Biochemist: The target is aralkylamine N-acetyltransferase from Caenorhabditis: MQQKLIFRQAEKSDAPAILEYLLEHFFPEEPCSKALHLHISEIEPIYESLIDRCLNFPFSTVVVTDSGDIVACLLNSIWRRADLSSDGADYEAEEGATENMTKFLKMLNQCHEDFWSLSPSDIHVVLHREISSVSDGFKRQGIATKMLTANMEKQKIDDYCVGGVISETSSHANQILLEKNGFKCLKEIPYSSILDSQGNQILKTDDGAQGLRLNLKRIEHFKLLD

The starting nanobody, numbered sequentially rather than by an antibody scheme, is: DVQLQASGGGSVQAGGSLRLSCVASQNIEEFYLVGWYRQVPGSQRERVALIILDYPRYAGSVEGRFTISRDNAKNSIYLQMNNLKPEDSAVYYCRASDGEIYWGQGTQVTVSS

The predicted pose of the binder on its target:
């Protein structure tokens, strides 16, 4: 029996429900968090901060059932070439963070730190795809693909001067999704290069991904909504 | 390895009540998420009630009728189901998460009209 699903723009009032969705469905599956055994007390503030940043912009999507339950979400923010790193893309650990959490956030920041030097010079603003998640019971129904463009109306894209979409992908499934949808991998940080203070590899995921990838798709390659 | 044992299912007439229990093999305070899901044959498993970071949340279809609770001393999670409807008939599964997901065995609830 197929449930009717509604794809809609995420609003600030959705923030508590999005956080609960991420804790229920995303955190347990995220390959790096799982492999590093990250603690909820460290991850929950990062998710809250990321939700708040993304919901300042009109590009995030929630997929809801008739009863209003969130079953998938795509959180998008805006990153401008002129932004300070802390205001645009970077993640910062809370004081007293564990070594694993610190290395995780450092890897994420390292992945995009040189994006503006790697990107075409005519791109000054990107839509930063922060989290894409489909709950387990709704996977393999094309939802992740549909979310990619669900709230990318041409007028909004033009108003924000968006020149491309970027994403850091940690999971094999998300990497394949982006490859099939025309994203180009600009760099990859091998998971094997993430070491503890003794030089031991601490990050090996269970889904076959070999590293964290930085991906770009230019805005003119999208079929935008009117 | 975490083990969850669900019990308390059974048959009841519409309007009746049942209480489900789920006993964990380890301290349930270690889980940031505990709760109940249900599944009807041929349908996807759906959320019924969860406690996430100590805040209970309910599916719209059960709000006001079902109450989730936990007893840390007994390592137990409960679902009190009141005013049961035939639509509530399903196999109910308990879940706990500490960063990993652990599922209990199902317990059948059957509500006759």
């Amino acid at each position: 029996m197929q449930q009717k699903l509604i794809f809609r723009q995420a609003e600030k009032s959705d923030a508590p429900a999005i956080l609960e969705y991420l804790l229920e469905h995303f955190f347990p599956e995220e390959p790096c968090s799982k492999a590093l055994h990250l603690h909820i007390s460290e991850i929950e503030p990062i998710y809250e901060s990321l939700i708040d940043r993304c919901l300042n912009f009109p590009f995030s999507t929630v997929v809801v059932t008739d009863s209003g339950d969130i079953v998938a979400c795509l959180l998008n923010s805006i990153w401008r070439r002129a932004d300070l790193s802390s205001d645009g893309a970077d993640y910062e650990a809370e004081e007293g963070a564990t070594e694993n959490m610190t290395k995780f956030l450092k890897m994420l920041n390292q992945c995009h730190e040189d994006f503006w030097s790697l990107s075409p010079s005519d791109i000054h603003v990107v839509l930063h795809r922060e989290i894409s998640s489909v709950s387990d019971g709704f996977k393999r129904q094309g939802i992740a693909t549909k979310m990619l463009t669900a709230n990318m109306e041409k007028q909004k894209i033009d108003d924000y001067c968006v020149g491309g979409v970027i994403s850091e992908t940690s999971s094999h499934a998300n990497q394949i999704l982006l490859e099939k949808n025309g994203f180009k991998c600009l760099k990859e940080i091998p998971y094997s290069s993430i070491l503890d203070s003794q030089g031991n590899q601490i990050l090996k995921t269970d889904d076959g991904a070999q590293g964290l990838r930085l991906n770009l798709k230019r805005i003119e390659h999208f079929k935008l909504l009117d | 390895d975490v083990q969850l044992q669900a019990s308390g299912g059974g048959s009841v007439q519409a309007g009746g009540s049942l209480r489900l229990s789920c006993v964990a093999s380890q301290n349930i305070e270690e889980f940031y998420l505990v709760g109940w899901y249900r599944q009807v044959p041929g349908s996807q498993r759906e959320r019924v009630a969860l406690i996430i970071l100590d805040y209970p949340r309910y599916a719209g279809s059960v709000e006001g009728r079902f109450t989730i609770s936990r007893d840390n001393a007994k390592n137990s999670i409960y679902l009190q189901m009141n005013n049961l409807k035939p639509e509530d008939s399903a196999v109910y599964y308990c879940r706990a998460s500490d960063g990993e997901i652990y599922w209990g065995q199902g317990t059948q609830v059957t509500v006759s009209s």

Structural biologist: Every structure and outcome here is a computed prediction, with no binding measurements behind it.

Biochemist: Should the first round's L50->R/E100->Y be considered a gain-of-binding variant?

Structural biologist: No, it is predicted to lose a great deal of binding. Originally, the binder's L50 in CDR2 rests against target E24, and its E100 in CDR3 against target K34. The variant has no reliable placement on the target, so there are no new contacts to interpret, and neither edit can be singled out.

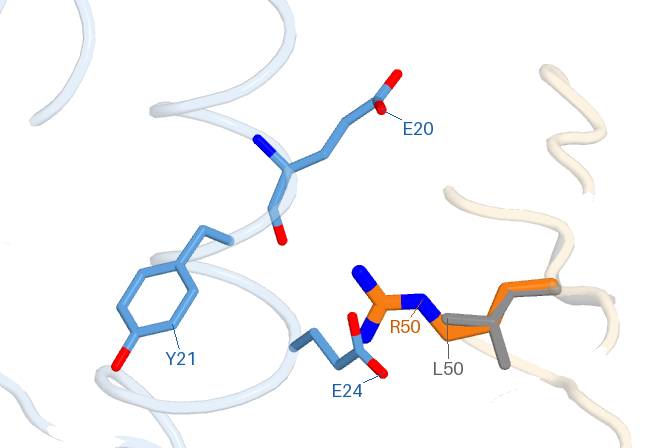
L50->R is overlaid on the earlier pose near target E20, Y21 and E24, with the old side chain gray, the new one orange and target residues blue. These views use one predicted model apiece and draw its polar contacts as dashes; the text follows the consensus of the predictions, so the two can differ.

Biochemist: If Y32->R/R95->K were made, would it lose grip?

Structural biologist: Yes, its predicted grip loosens sharply. The binder's Y32 in CDR1 lies against target L23, F27 and I40 and hydrogen-bonds to the L23 backbone, while binder R95 bonds to the backbone of target E24. No convincing complex remains. Arginine may suit that hydrophobic patch poorly, or lysine may miss the backbone bond.

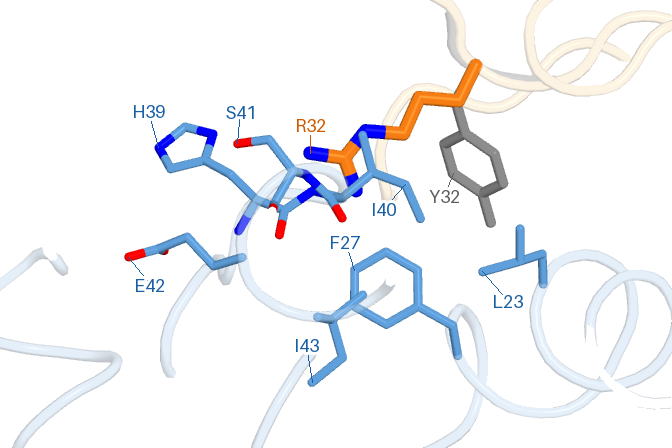
Y32->R is overlaid on the earlier pose near target L23, F27 and I40.

Biochemist: Where does R57->E land relative to the incumbent?

Structural biologist: Far below it in the predictions. The binder's R57 in CDR2 forms a salt bridge with target E20. Glutamate would put like charges together, a plausible reason the variant finds no dependable pose.

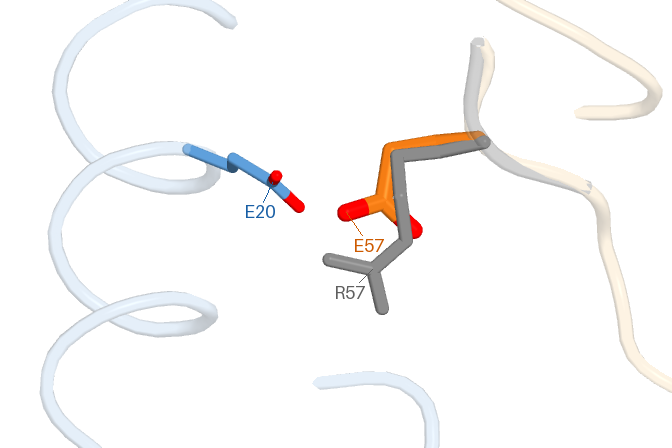
R57->E is overlaid on the earlier pose beside target E20.

Biochemist: Gain, loss or no change from L50->F/A59->S?

Structural biologist: A large predicted loss, with the binder's placement uncertain. Its L50 touches target E24, whereas its A59 has no consistent contact. An aromatic ring may be too bulky for leucine's space, though the serine could also matter.

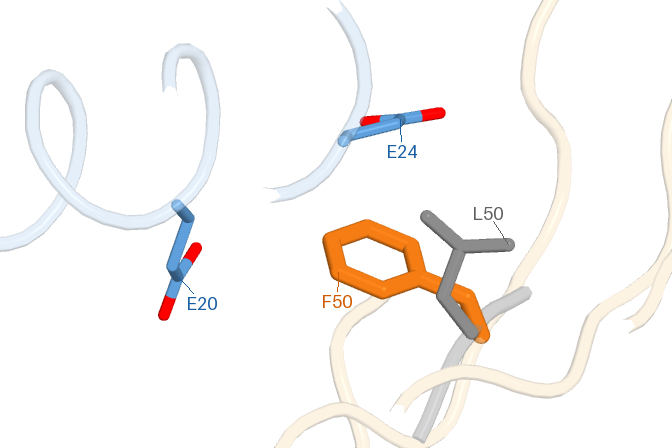
L50->F is shown with target E20 and E24.

Biochemist: Does G99->S confer improved recognition of the target?

Structural biologist: Yes, predicted recognition improves, and this becomes the incumbent. The binder's G99 in CDR3 only grazes target F27 and P28, while serine settles against target F27 and H37. A small side chain seems to fill space that glycine leaves empty.

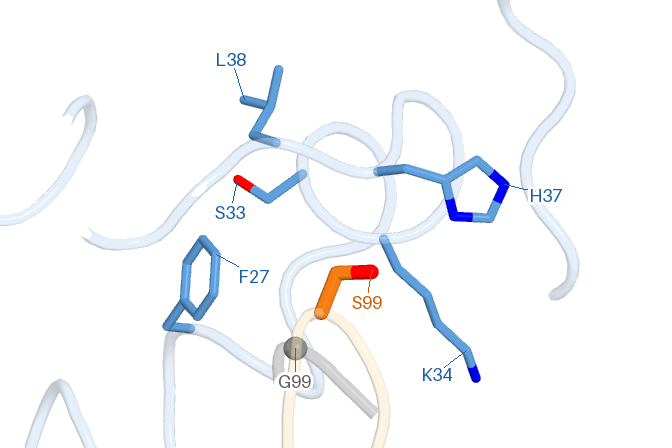
G99->S is shown with target F27, S33, H37 and L38.

Biochemist: Does adding Y32->E/D98->N make a gain-of-binding variant?

Structural biologist: Yes, it gains predicted binding, and both edits carry forward. Binder position 32 gives up target L23 and F27, and its glutamate hydrogen-bonds to the backbones of target I40 and S41 and to the S41 side chain. A carboxylate is a good acceptor for backbone amides and hydroxyls. Binder D98 only brushes target F27 and P28, but N98 hydrogen-bonds to target H39 and the I40 backbone.

Elsewhere, binder L33 picks up target I40 and binder L53 picks up target S41 and E44, while binder I52 slips from target L23. The contacts shift toward the stretch around target I40, but neither edit can be credited alone.

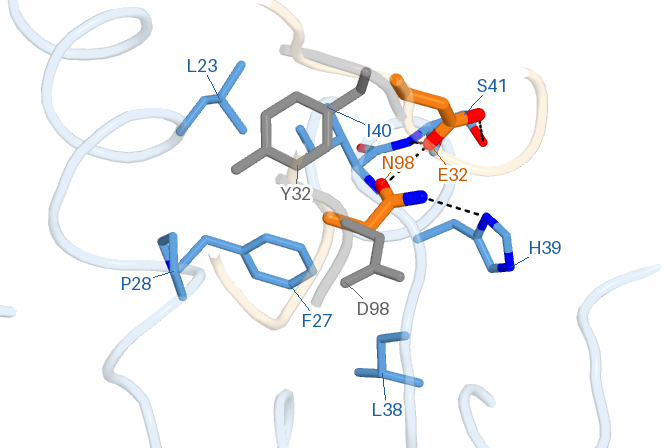
Y32->E/D98->N is shown with target L23, F27, H39, I40 and S41.

Biochemist: Would E32->I/L53->M lose grip on the target?

Structural biologist: Yes, its expected grip is far looser, and no trustworthy pose emerges. Isoleucine's side chain cannot make the hydrogen bonds that binder E32 makes with target I40 and S41. Methionine may also fit less neatly than binder L53 against target I40, S41 and E44.

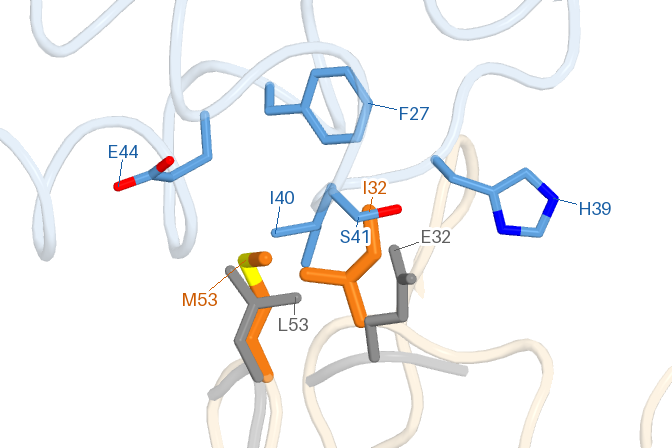
E32->I/L53->M is overlaid on the earlier pose near target I40, S41 and E44.

Biochemist: Where does R57->W land against the incumbent?

Structural biologist: Far below it, with no reliable predicted complex. In this incumbent, binder R57 touches target E20 without a salt bridge, so a broken bridge is not an adequate explanation. A flexible, positive side chain probably suits that acidic surface better than a rigid indole.

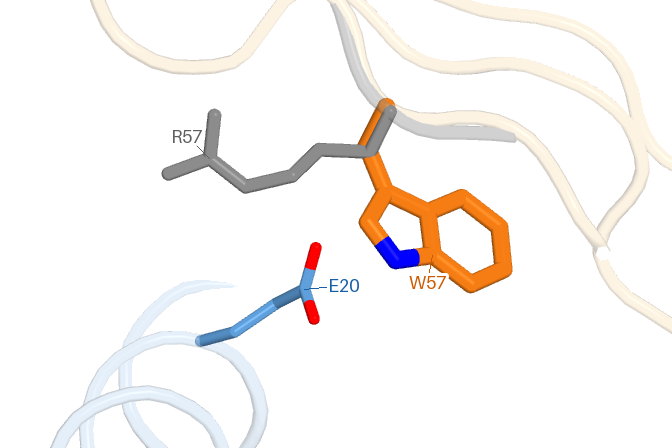
R57->W is overlaid on the earlier pose beside target E20.

Biochemist: Gain, loss or no change from L53->Y?

Structural biologist: A predicted loss. The binder's tyrosine keeps leucine's contacts with target I40, S41 and E44 and even adds a hydrogen bond to E44. The contacts don't explain the decline, and an extra bond is no guarantee of improvement.

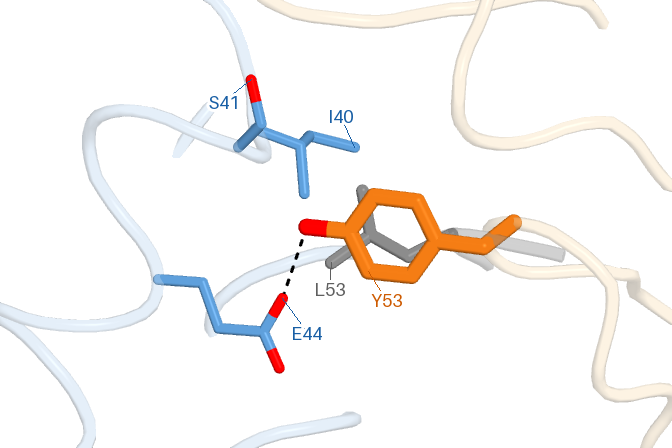
L53->Y is shown with target I40, S41 and E44.

Biochemist: Does L50->Y/S97->T improve recognition?

Structural biologist: No, modelled recognition worsens greatly, leaving the pose unresolved. Binder L50 sits against target E24, and binder S97 only skims target I40. Arginine, phenylalanine and tyrosine at position 50 all accompany large losses, which suggests limited room, but each comes with a second edit.

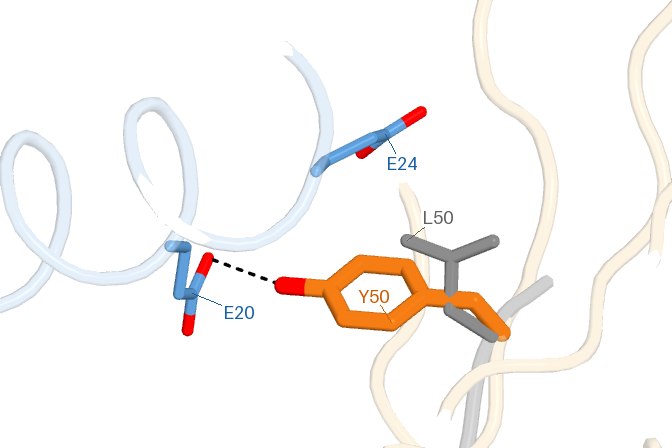
L50->Y is shown with target E20 and E24.

Biochemist: Should E32->Y/R57->E count as a gain-of-binding variant?

Structural biologist: No, predicted binding falls steeply, with no credible placement. Restoring tyrosine removes the binder carboxylate that bonds to target I40 and S41. The charge reversal facing target E20 is already damaging alone in the starting design, so it may be enough here too.

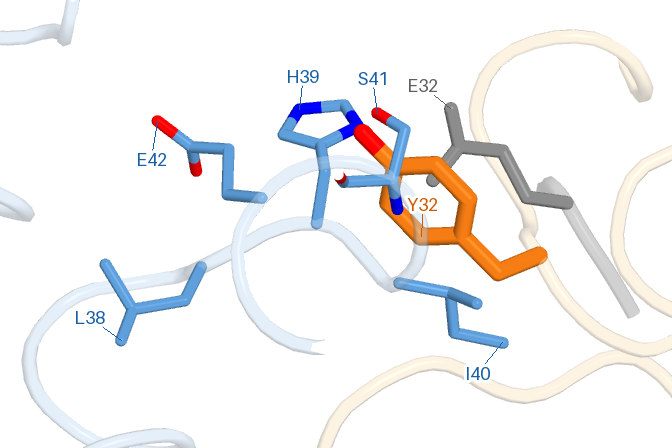
E32->Y is overlaid on the earlier pose near target H39, I40 and S41.

Biochemist: If I101->S were made, would it lose grip?

Structural biologist: No, its predicted grip stays about the same, and the incumbent keeps isoleucine. Binder I101 leans on target P28, which the shorter serine hardly reaches. Meanwhile binder S99 gains contact with target S33 and L38, perhaps compensating.

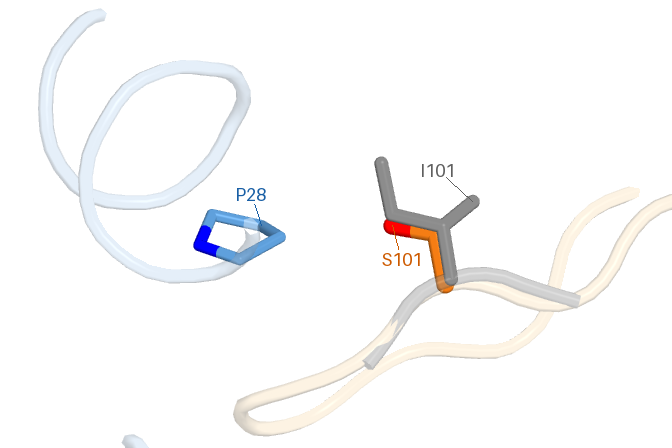
I101->S is shown with target P28.

Biochemist: Where does I52->L/E100->S land?

Structural biologist: Above the incumbent in the predictions, so both edits are kept. Binder I52 only just reaches target E20, L23 and I40, while leucine, branching farther from the backbone, nestles against the hydrophobic L23 and I40. Binder E100 lies against target K34, whereas serine merely brushes K34 and P28. Better hydrophobic packing is a plausible cause, though the edits are not separated.

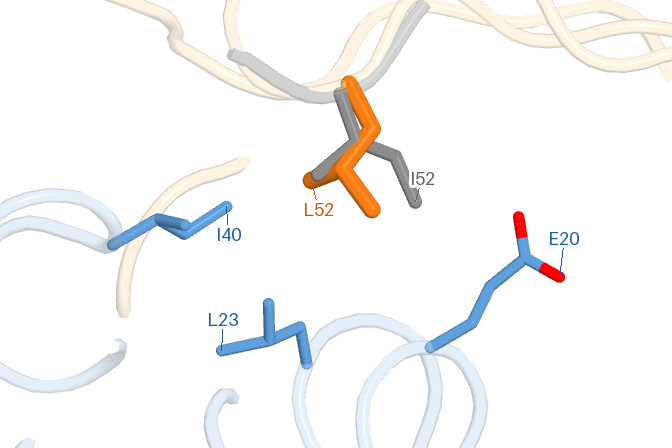
I52->L is shown with target E20, L23 and I40.

Biochemist: Gain, loss or no change from R57->Y/S99->I?

Structural biologist: A large computed loss, without a dependable pose. In this incumbent, binder R57 again forms a salt bridge with target E20, while binder S99 touches target F27 and hydrogen-bonds to the backbones of target S33 and L38. The edits remove both the charge and the serine hydroxyl, and either could be costly.

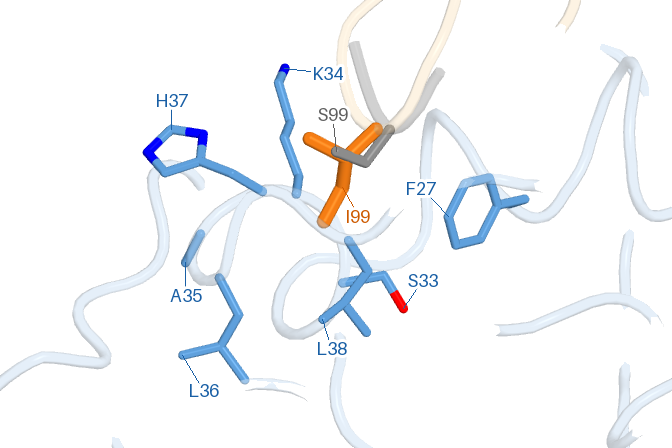
S99->I is overlaid on the earlier pose near target F27, S33, H37 and L38.

Biochemist: Does S99->L confer improved recognition?

Structural biologist: No, predicted recognition is far worse. Leucine touches target H37 but loses serine's backbone bonds and its contact with target F27. Binder E32, L33 and N98 also lose their packing against target S41, I40 and H39, respectively. Binder E32 gains target H39, and binder R95 a salt bridge with target E24, apparently without making up the difference. The larger, nonpolar side chain seems to disturb its neighbours' fit.

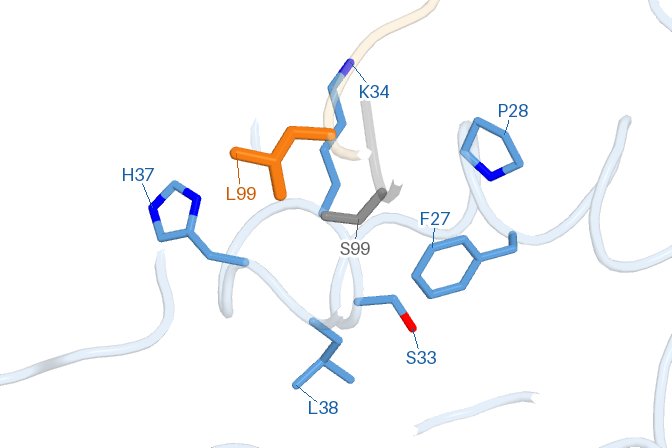
S99->L is shown with target F27, S33, H37 and L38.

Biochemist: Which design comes out best overall?

Structural biologist: The one carrying Y32->E/I52->L/D98->N/G99->S/E100->S. It is predicted to be far better than the start, with a confidently modelled interface: DVQLQASGGGSVQAGGSLRLSCVASQNIEEFELVGWYRQVPGSQRERVALILLDYPRYAGSVEGRFTISRDNAKNSIYLQMNNLKPEDSAVYYCRASNSSIYWGQGTQVTVSS

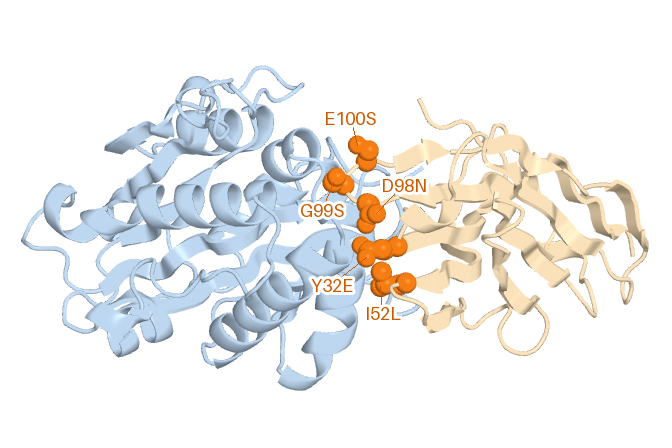
The whole final complex shows the target in pale blue and the binder in pale orange, with side chains that differ from the start as orange spheres.

Biochemist: What does this target want from a binder?

Structural biologist: The predictions favor positive and hydrogen-bonding groups facing target E20 and E24, supplied by binder R57, R95 and the framework's R47 and Y37. Along target H39, I40 and S41, they favor the polar binder pair E32 and N98. Binder position 99 does best with a small serine that can bond to the backbones of target S33 and L38. Leucines at binder positions 33, 50, 52 and 53 provide packing across target L23, E24, I40 and nearby residues, while binder Q44 bonds to the backbone of target G137.

Binder positions 100 and 101 appear to tolerate serine. The predictions disfavor acidic or aromatic residues at 57, bulky hydrophobic ones at 99 and tyrosine at 53. Larger residues at 50, and arginine or isoleucine at 32, also look best avoided, though that evidence comes only from paired edits.